# Designing a minibinder for Rpo8

The target is DNA-directed RNA polymerase subunit Rpo8 from Acidianus.

Target sequence: MQSNTTEFKEDGIVNSIEAGALRDLYIVKINTDNINISLDVTRQINIFNKDEKVTIIISRTRPNFTDNDFCGQGYIVTEKKSDHGYVTIISLYGLIVRIESQQSFINKYGFNIMDHVYFCAIKS

Starting binder: GKKKKYYVIAVKIFNGDDVLDENSNPELKYPPSNKLSKSFLKGLADRLAEEVGKKVEVSLKLVEE

The two are predicted to dock like this:
């Protein structure tokens, strides 16, 4: 079943892949028109390359994806207001998706704290 | 076919003494030959706990299919 009014879907570009604070943890930075994403990956599950185009989907329903794509289940654990906008945290069960946006992500796209969602980056 | 073994990361997030959420990610599978260490899992738990302001425990769960 396709998502209705709460789905986020935007094209983005992998800006960088940086070493994280933990050994074997990497941070994939992805930019879309409306949000900036910092995505935790481990070396074992990383499919990203710098400057690669991806479609970002954040949805309550499972989207179509293949072995070439990154998809994780998770939930929206909190959203914090900062001096420069909003930071929304999705936990992919230990791995963190950090979303920076000018407006509240959950309000703008119709999500709630502790919604269970899929976070996917689809390669085109 | 033959059964496959892999690990998934399981997470508990607490609100005081109550478990707020307990689940694991079936989409992110870790091979048995490259098992994540306890210190790495603690690191993940500490990072998530800092972000959400709640106690977090992280563990590995073995799955056989």
């Amino acid at each position: 079943m396709q998502s209705n009014t709460t789905e986020f879907k935007e094209d983005g570009i992998v800006n960088s892949i940086e070493a994280g604070a933990l050994r074997d943890l990497y941070i994939v930075k992805i930019n879309t028109d409306n949000i900036n994403i910092s995505l935790d990956v481990t070396r074992q599950i990383n499919i990203f390359n710098k400057d690669e185009k991806v479609t970002i989907i954040i949805s309550r329903t499972r989207p179509n994806f293949t072995d070439n794509d990154f998809c994780g289940q998770g939930y929206i654990v909190t959203e914090k207001k900062s001096d420069h906008g909003y930071v929304t945290i999705i936990s992919l069960y230990g791995l963190i998706v950090r979303i920076e946006s000018q407006q509240s992500f959950i309000n703008k796209y119709g999500f709630n704290i502790m919604d269970h969602v899929y976070f996917c980056a689809i390669k085109s | 076919g033959k059964k496959k073994k892999y690990y998934v990361i399981a997470v508990k997030i607490f609100n005081g003494d109550d478990v707020l959420d307990e689940n694991s990610n079936p989409e992110l599978k870790y091979p048995p030959s490259n098992k994540l260490s306890k210190s790495f899992l603690k690191g993940l738990a500490d990072r998530l706990a800092e972000e959400v302001g709640k106690k977090v425990e992280v563990s590995l769960k073995l799955v056989e299919e």

All structures and binding outcomes described here are computer predictions, not measurements.

## The second strand, the loop and the helix

Q: The binder's D21, in its second strand, grazes target Y75, while its loop residue E27 forms a salt bridge with target R62 and rests against Q73. If I introduce D21->V and E27->D, does predicted binding go down?

A: No, it holds about steady, and the starting design remains the current lead. The variant's position on the target is too uncertain for its contacts to explain the result.

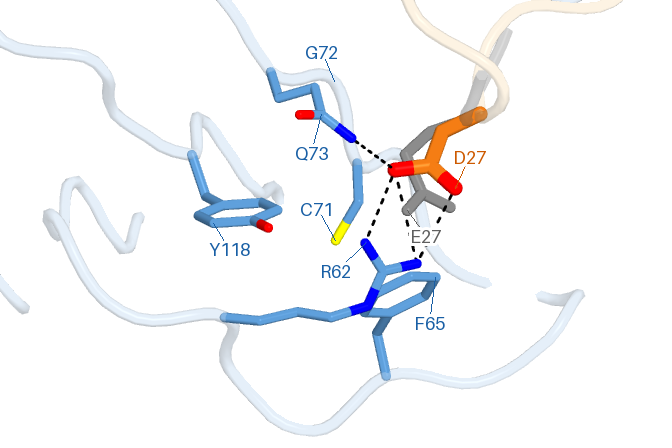
E27->D near target R62 and Q73, with the old side chain in gray, the new one in orange and target residues in blue. Dashes in these pictures mark polar contacts in a single prediction; the text goes by what most predictions agree on, which may be fewer bonds.

Q: Binder E27 still pairs with target R62, and L36, also in a loop, just brushes target Q44. Does combining E27->H with L36->P weaken or strengthen predicted binding?

A: It strengthens it, and both substitutions enter the current lead. H27 gives up the salt bridge to lie against target C71 and G72, hydrogen bonding to the C71 backbone. P36 makes no lasting contact. Binder L20 gains target Y75, and E22 gains a hydrogen bond to target S91. Histidine may fit the local backbone better, or proline may stiffen the loop, but this step cannot separate their effects.

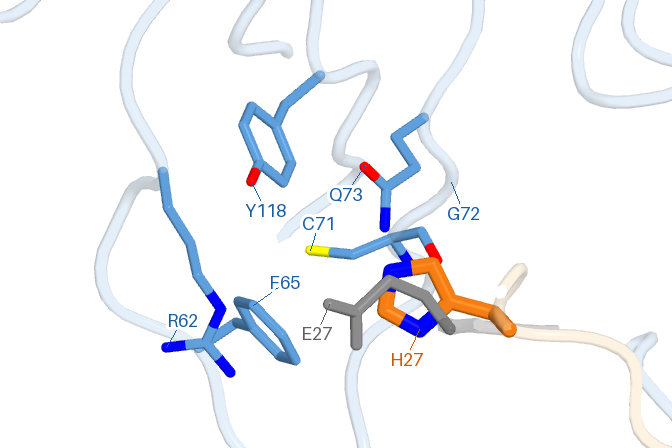
E27->H beside target R62, C71, G72 and Q73.

Q: Binder L20, in the second strand, rests on target Y75 and M114. Is predicted binding diminished in the L20->A variant?

A: Yes, so L20 stays. Alanine loses both contacts, the binder shifts, and its E22 loses hydrogen bonds to target S91 and the Y93 backbone. A methyl group is probably too small to cover this hydrophobic patch and hold the strand in place.

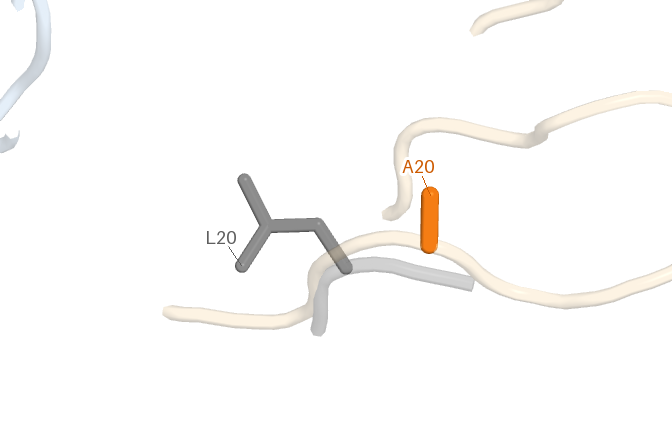
L20->A, with the old binder laid onto the new pose and no target residue close enough to draw.

Q: In the binder's helix, E51 makes a salt bridge with target R98 and a backbone hydrogen bond to K80. How is the E51->S variant expected to bind compared with the current lead?

A: More weakly in the model, so E51 is retained. Serine preserves the backbone hydrogen bond but loses the salt bridge. Short and uncharged, it is likely a poor partner for these two basic target residues.

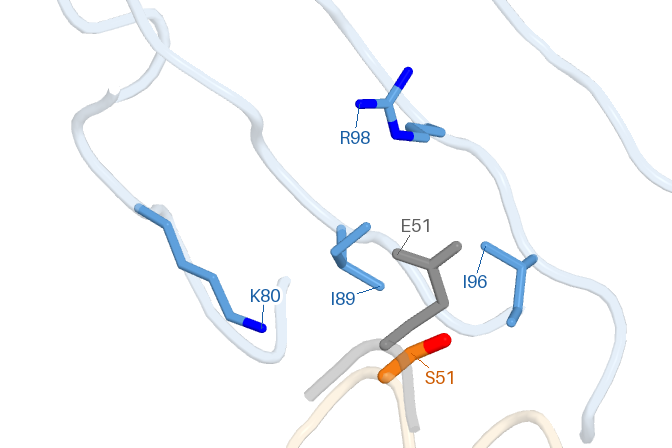
E51->S beside target K80, I89, I96 and R98.

Q: In the current lead, binder D21 has no consistent contact with the target. Would the binder be predicted to bind better or worse after D21->V alone?

A: Better, and V21 joins the current lead. Valine settles against target Y75 and M114, while binder L20 and E22 let go of Y75. Binder N23 and N25 also gain contact with target Y93. An aromatic ring and a methionine plausibly suit a nonpolar neighbor better than a carboxylate, and valine favors strands. The first step also included V21, but alongside D27 and on the starting sequence, so an effect can depend on its company.

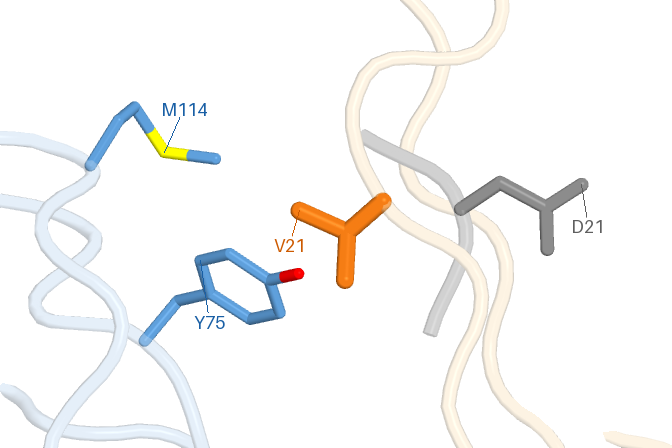
D21->V beside target Y75 and M114.

Q: Binder H27 now only skims target Q44, I45 and C71. In the helix, R47 lies along target L22, L25 and I96 and forms a salt bridge with D40. How would predicted binding shift if the binder took on H27->V and R47->K?

A: It would likely weaken, so neither is adopted. V27 remains at the fringe of target I45 and C71. K47 keeps D40 and I96 but loses both leucines. Arginine's longer reach and broad, flat tip may let it pair with an acid while covering hydrophobic surface, although the loop substitution could also contribute to the loss.

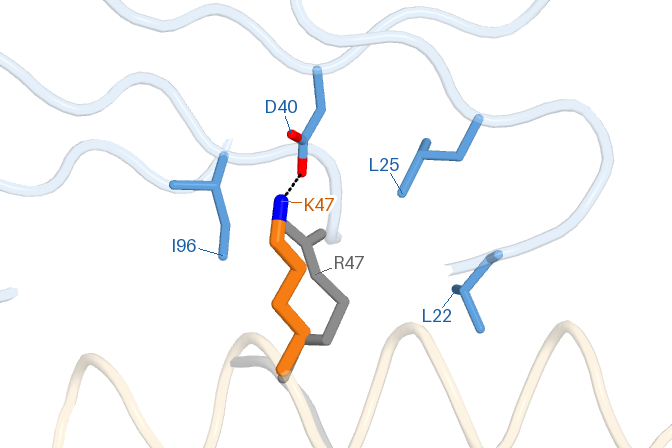
R47->K among target L22, L25, D40 and I96.

## The strands facing target Y75 and Y93

Q: Binder V21 sits against target Y75 and M114. If I introduce V21->I, does predicted binding go down?

A: No, it holds about steady, and the current lead keeps valine. Isoleucine touches the same two residues. The patch appears to accept either branched hydrophobic side chain, with no clear reward for an extra carbon.

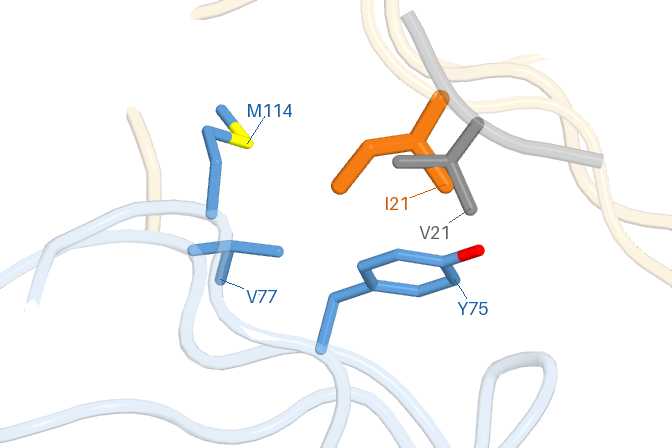
V21->I near target Y75, V77 and M114.

Q: Binder V11, in the first strand, leans on target Y93. Does V11->N weaken or strengthen predicted binding?

A: It weakens it sharply, and V11 stays. Asparagine still touches Y93 and even adds a hydrogen bond to the backbone of target G94, while binder L28 loses target Q44. The new bond probably cannot repay the cost of pulling a polar amide out of water. Asparagine is also less suited to a strand than valine.

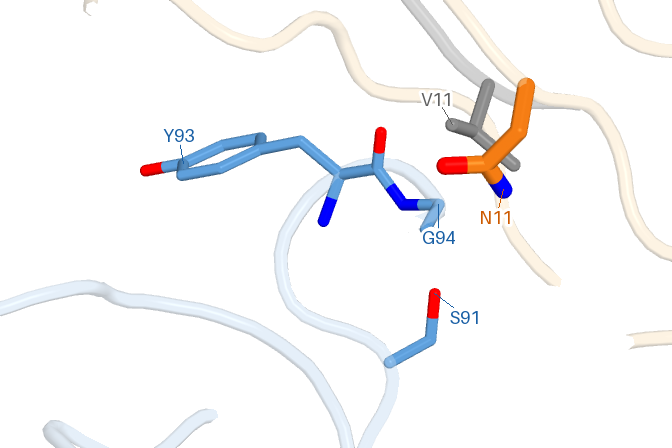
V11->N beside target S91, Y93 and G94.

Q: Binder N23, in the second strand, touches target Y93. Is predicted binding diminished in the N23->E variant?

A: No, it is greatly enhanced, and E23 becomes part of the current lead. Glutamate contacts both Y75 and Y93. Further away, binder L28 gains target T42, L44 gains L25, and V52 gains T78. The longer side chain may span the two tyrosines and seat the whole binder more snugly. No new salt bridge appears, so the contacts do not show what the charge contributes.

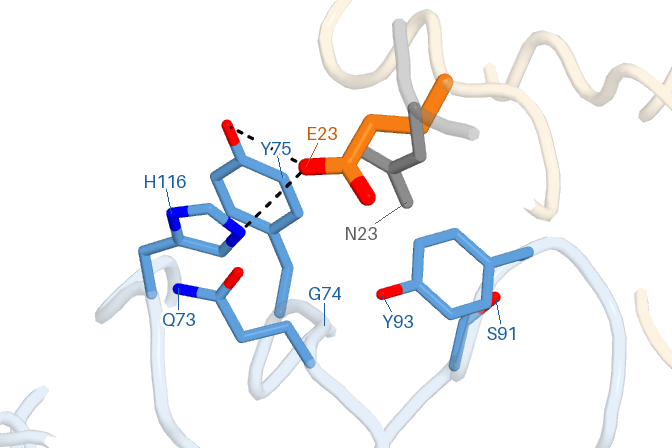
N23->E near target Y75, S91, Y93 and H116.

## The loops, the helix and the third strand

Q: The binder's loop residue N25 touches target Y93, and its helix residue G43 makes faint contact with target L22. How is a variant with N25->S and G43->A expected to bind compared with the current lead?

A: More weakly in the model, and the pair is dropped. S25 keeps Y93, and binder E23 gains a hydrogen bond to target S91. A43 presses against target L22, but binder L44 and R47 both lose that leucine. The added methyl may displace them, though this step alone cannot assign the cause.

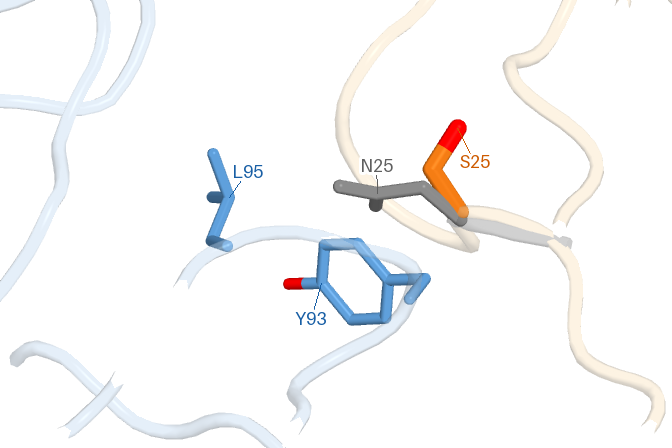
N25->S beside target Y93 and L95.

Q: Binder G43 lies at the edge of contact with target L22. Would the binder be predicted to bind better or worse after G43->A alone?

A: Worse, apparently, so glycine remains. This substitution could therefore account for the previous loss. Alanine again meets L22, but the neighboring contacts persist this time, so their displacement cannot be the whole explanation. Although alanine usually favors helices, this one may pass too close to the target to accommodate a methyl comfortably.

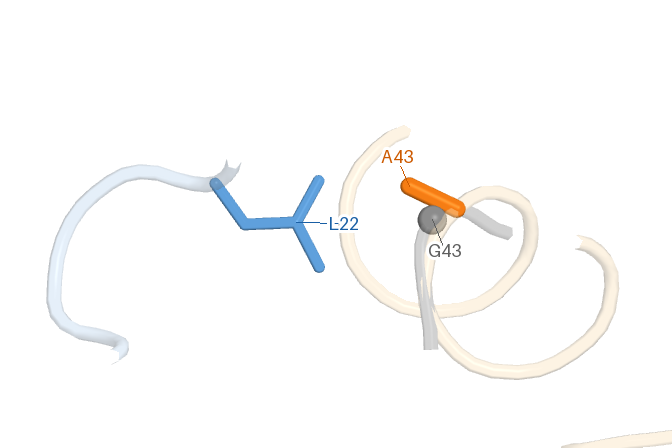
G43->A beside target L22.

Q: Binder N25 rests on target Y93, whereas V63, in the third strand, has no regular contact with the target. How would predicted binding shift with N25->S and V63->I?

A: It would probably change little, and the current lead stands. S25 still meets Y93, and I63 stays off the interface. Binder E23 gains its hydrogen bond to target S91, while binder V11, L28 and L44 lose target G94, I45 and L25, respectively. These changes may roughly cancel.

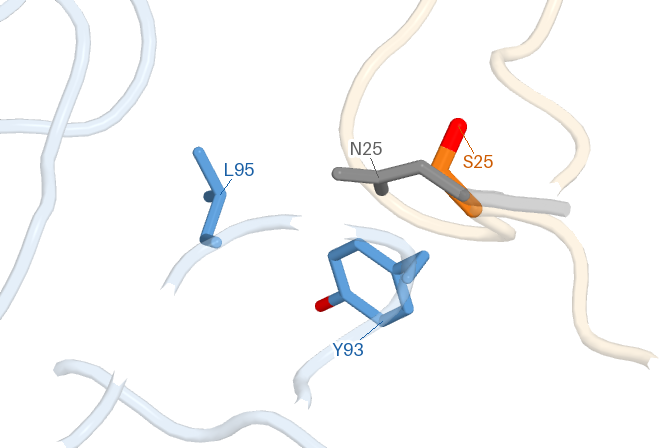
N25->S next to target Y93 and L95.

Q: Binder E51 now forms salt bridges with both target K80 and R98, makes a backbone hydrogen bond to K80 and touches I89. If I introduce E51->L, does predicted binding go down?

A: Yes, it drops steeply, and E51 is kept. Leucine finds target I96 but loses all of glutamate's contacts. The binder shifts, and its V11, P26 and L28 lose target G94, Y93 and T42, respectively. Together with the serine result, this suggests that the site needs a negative charge, and that hydrophobic bulk cannot replace it.

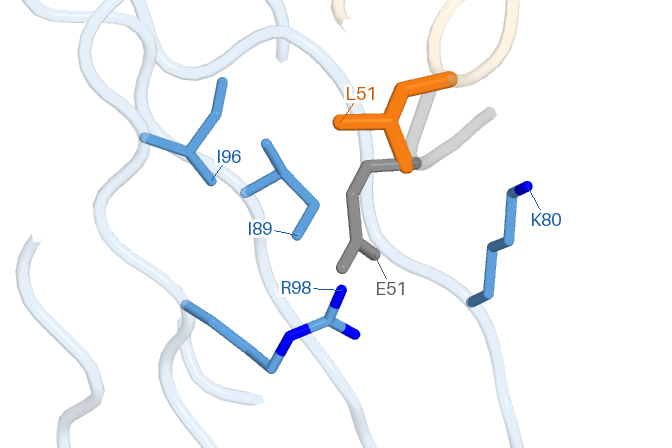
E51->L among target K80, I89, I96 and R98.

Q: Binder N25 contacts target Y93 from the loop. Does N25->S on its own weaken or strengthen predicted binding?

A: Neither; it is about steady, and N25 remains. Serine preserves the Y93 contact. Binder E23 again bonds to target S91 but here loses Y75, while binder V11 and L44 lose target G94 and L25. Either small polar residue seems adequate, which points further to A43 as the cause of the loss when the two were combined.

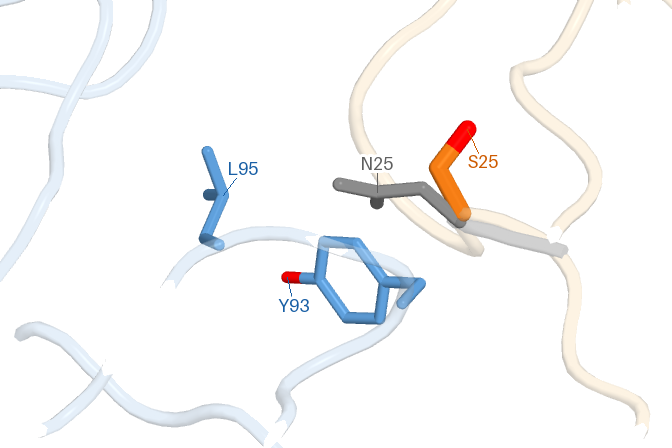
N25->S near target Y93 and L95.

Q: Binder K42 belongs to the helix but has no persistent contact with the target. Is predicted binding diminished in the K42->S variant?

A: No, it is essentially the same, and the current lead is unchanged. Serine makes no lasting contact either. This position probably faces solvent, where length and charge matter less than they do at position 51.

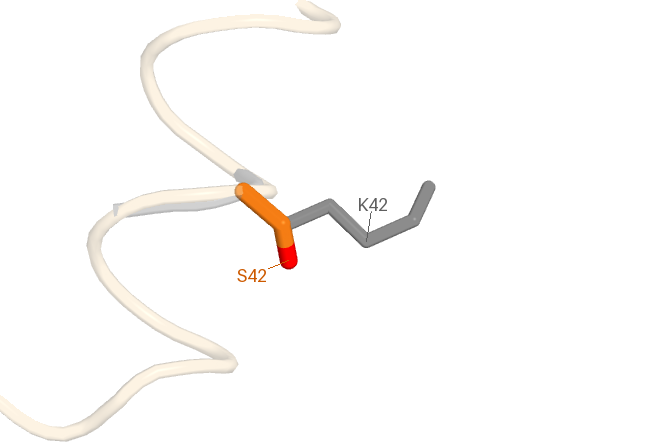
K42->S, with no target residue close enough to draw.

Q: Binder N25 touches target Y93, while the loop residue S33 makes no sustained contact. How is a variant with N25->S and S33->G expected to bind compared with the current lead?

A: About as well in the model, so neither is carried forward. S25 retains Y93, and G33 stays clear of the target. The hydrogen bond from binder E23 to target S91 returns, while binder V11, L44 and V52 lose target G94, L25 and I89. The result resembles N25->S alone, suggesting that glycine is tolerated at position 33.

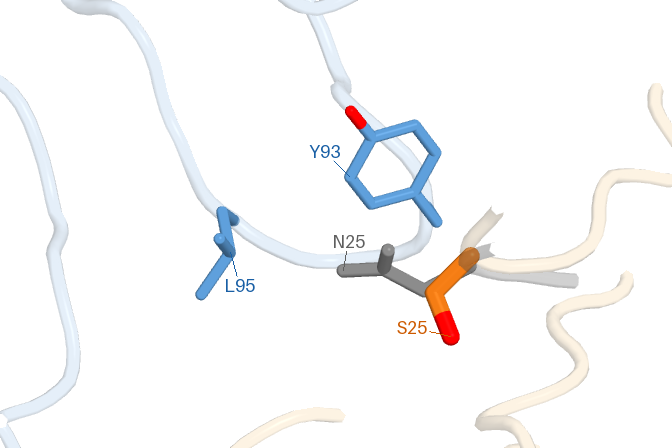
N25->S alongside target Y93 and L95.

## The whole interface

The best design carries D21->V, N23->E, E27->H and L36->P. It is predicted to bind far better than the starting design, with a confidently modelled interface.

Final binder: GKKKKYYVIAVKIFNGDDVLVEESNPHLKYPPSNKPSKSFLKGLADRLAEEVGKKVEVSLKLVEE

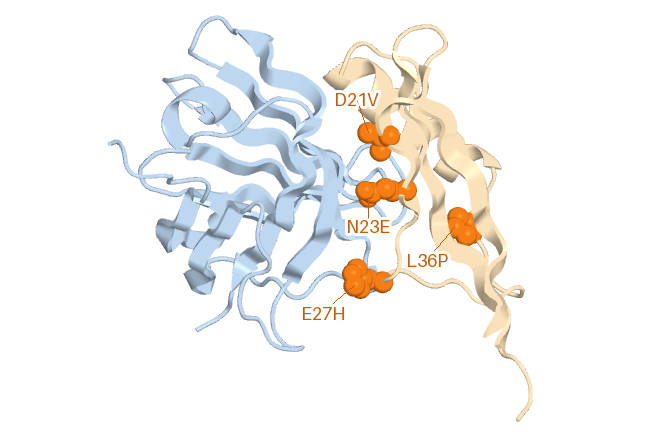
The final complex, with the target in pale blue, the binder in pale orange and the side chains that differ from the start as orange spheres.

On the binder's strands, the predictions favor nonpolar V11 against target Y93 and G94, valine or isoleucine at 21 against Y75 and M114, and E23 reaching both tyrosines. Leucine is preferred to alanine at 20, although that comparison predates V21.

In the helix, they favor glutamate at 51 to meet target K80 and R98, and glycine at 43 beside L22. Arginine at 47 appears useful for pairing with target D40 while covering L22, L25 and I96, but it was never changed alone. Binder F40, L44, L48 and V52 line this largely hydrophobic face, and loop residue L28 meets target T42, Q44 and I45. Their importance is inferred from contacts only. H27 and P36 are favored as a pair, while positions 25, 33, 42 and 63 tolerate the substitutions tried.

The predictions argue against putting a polar amide at 11, shrinking L20, adding a methyl at 43 or removing the charge at 51, even when the replacement makes a new contact.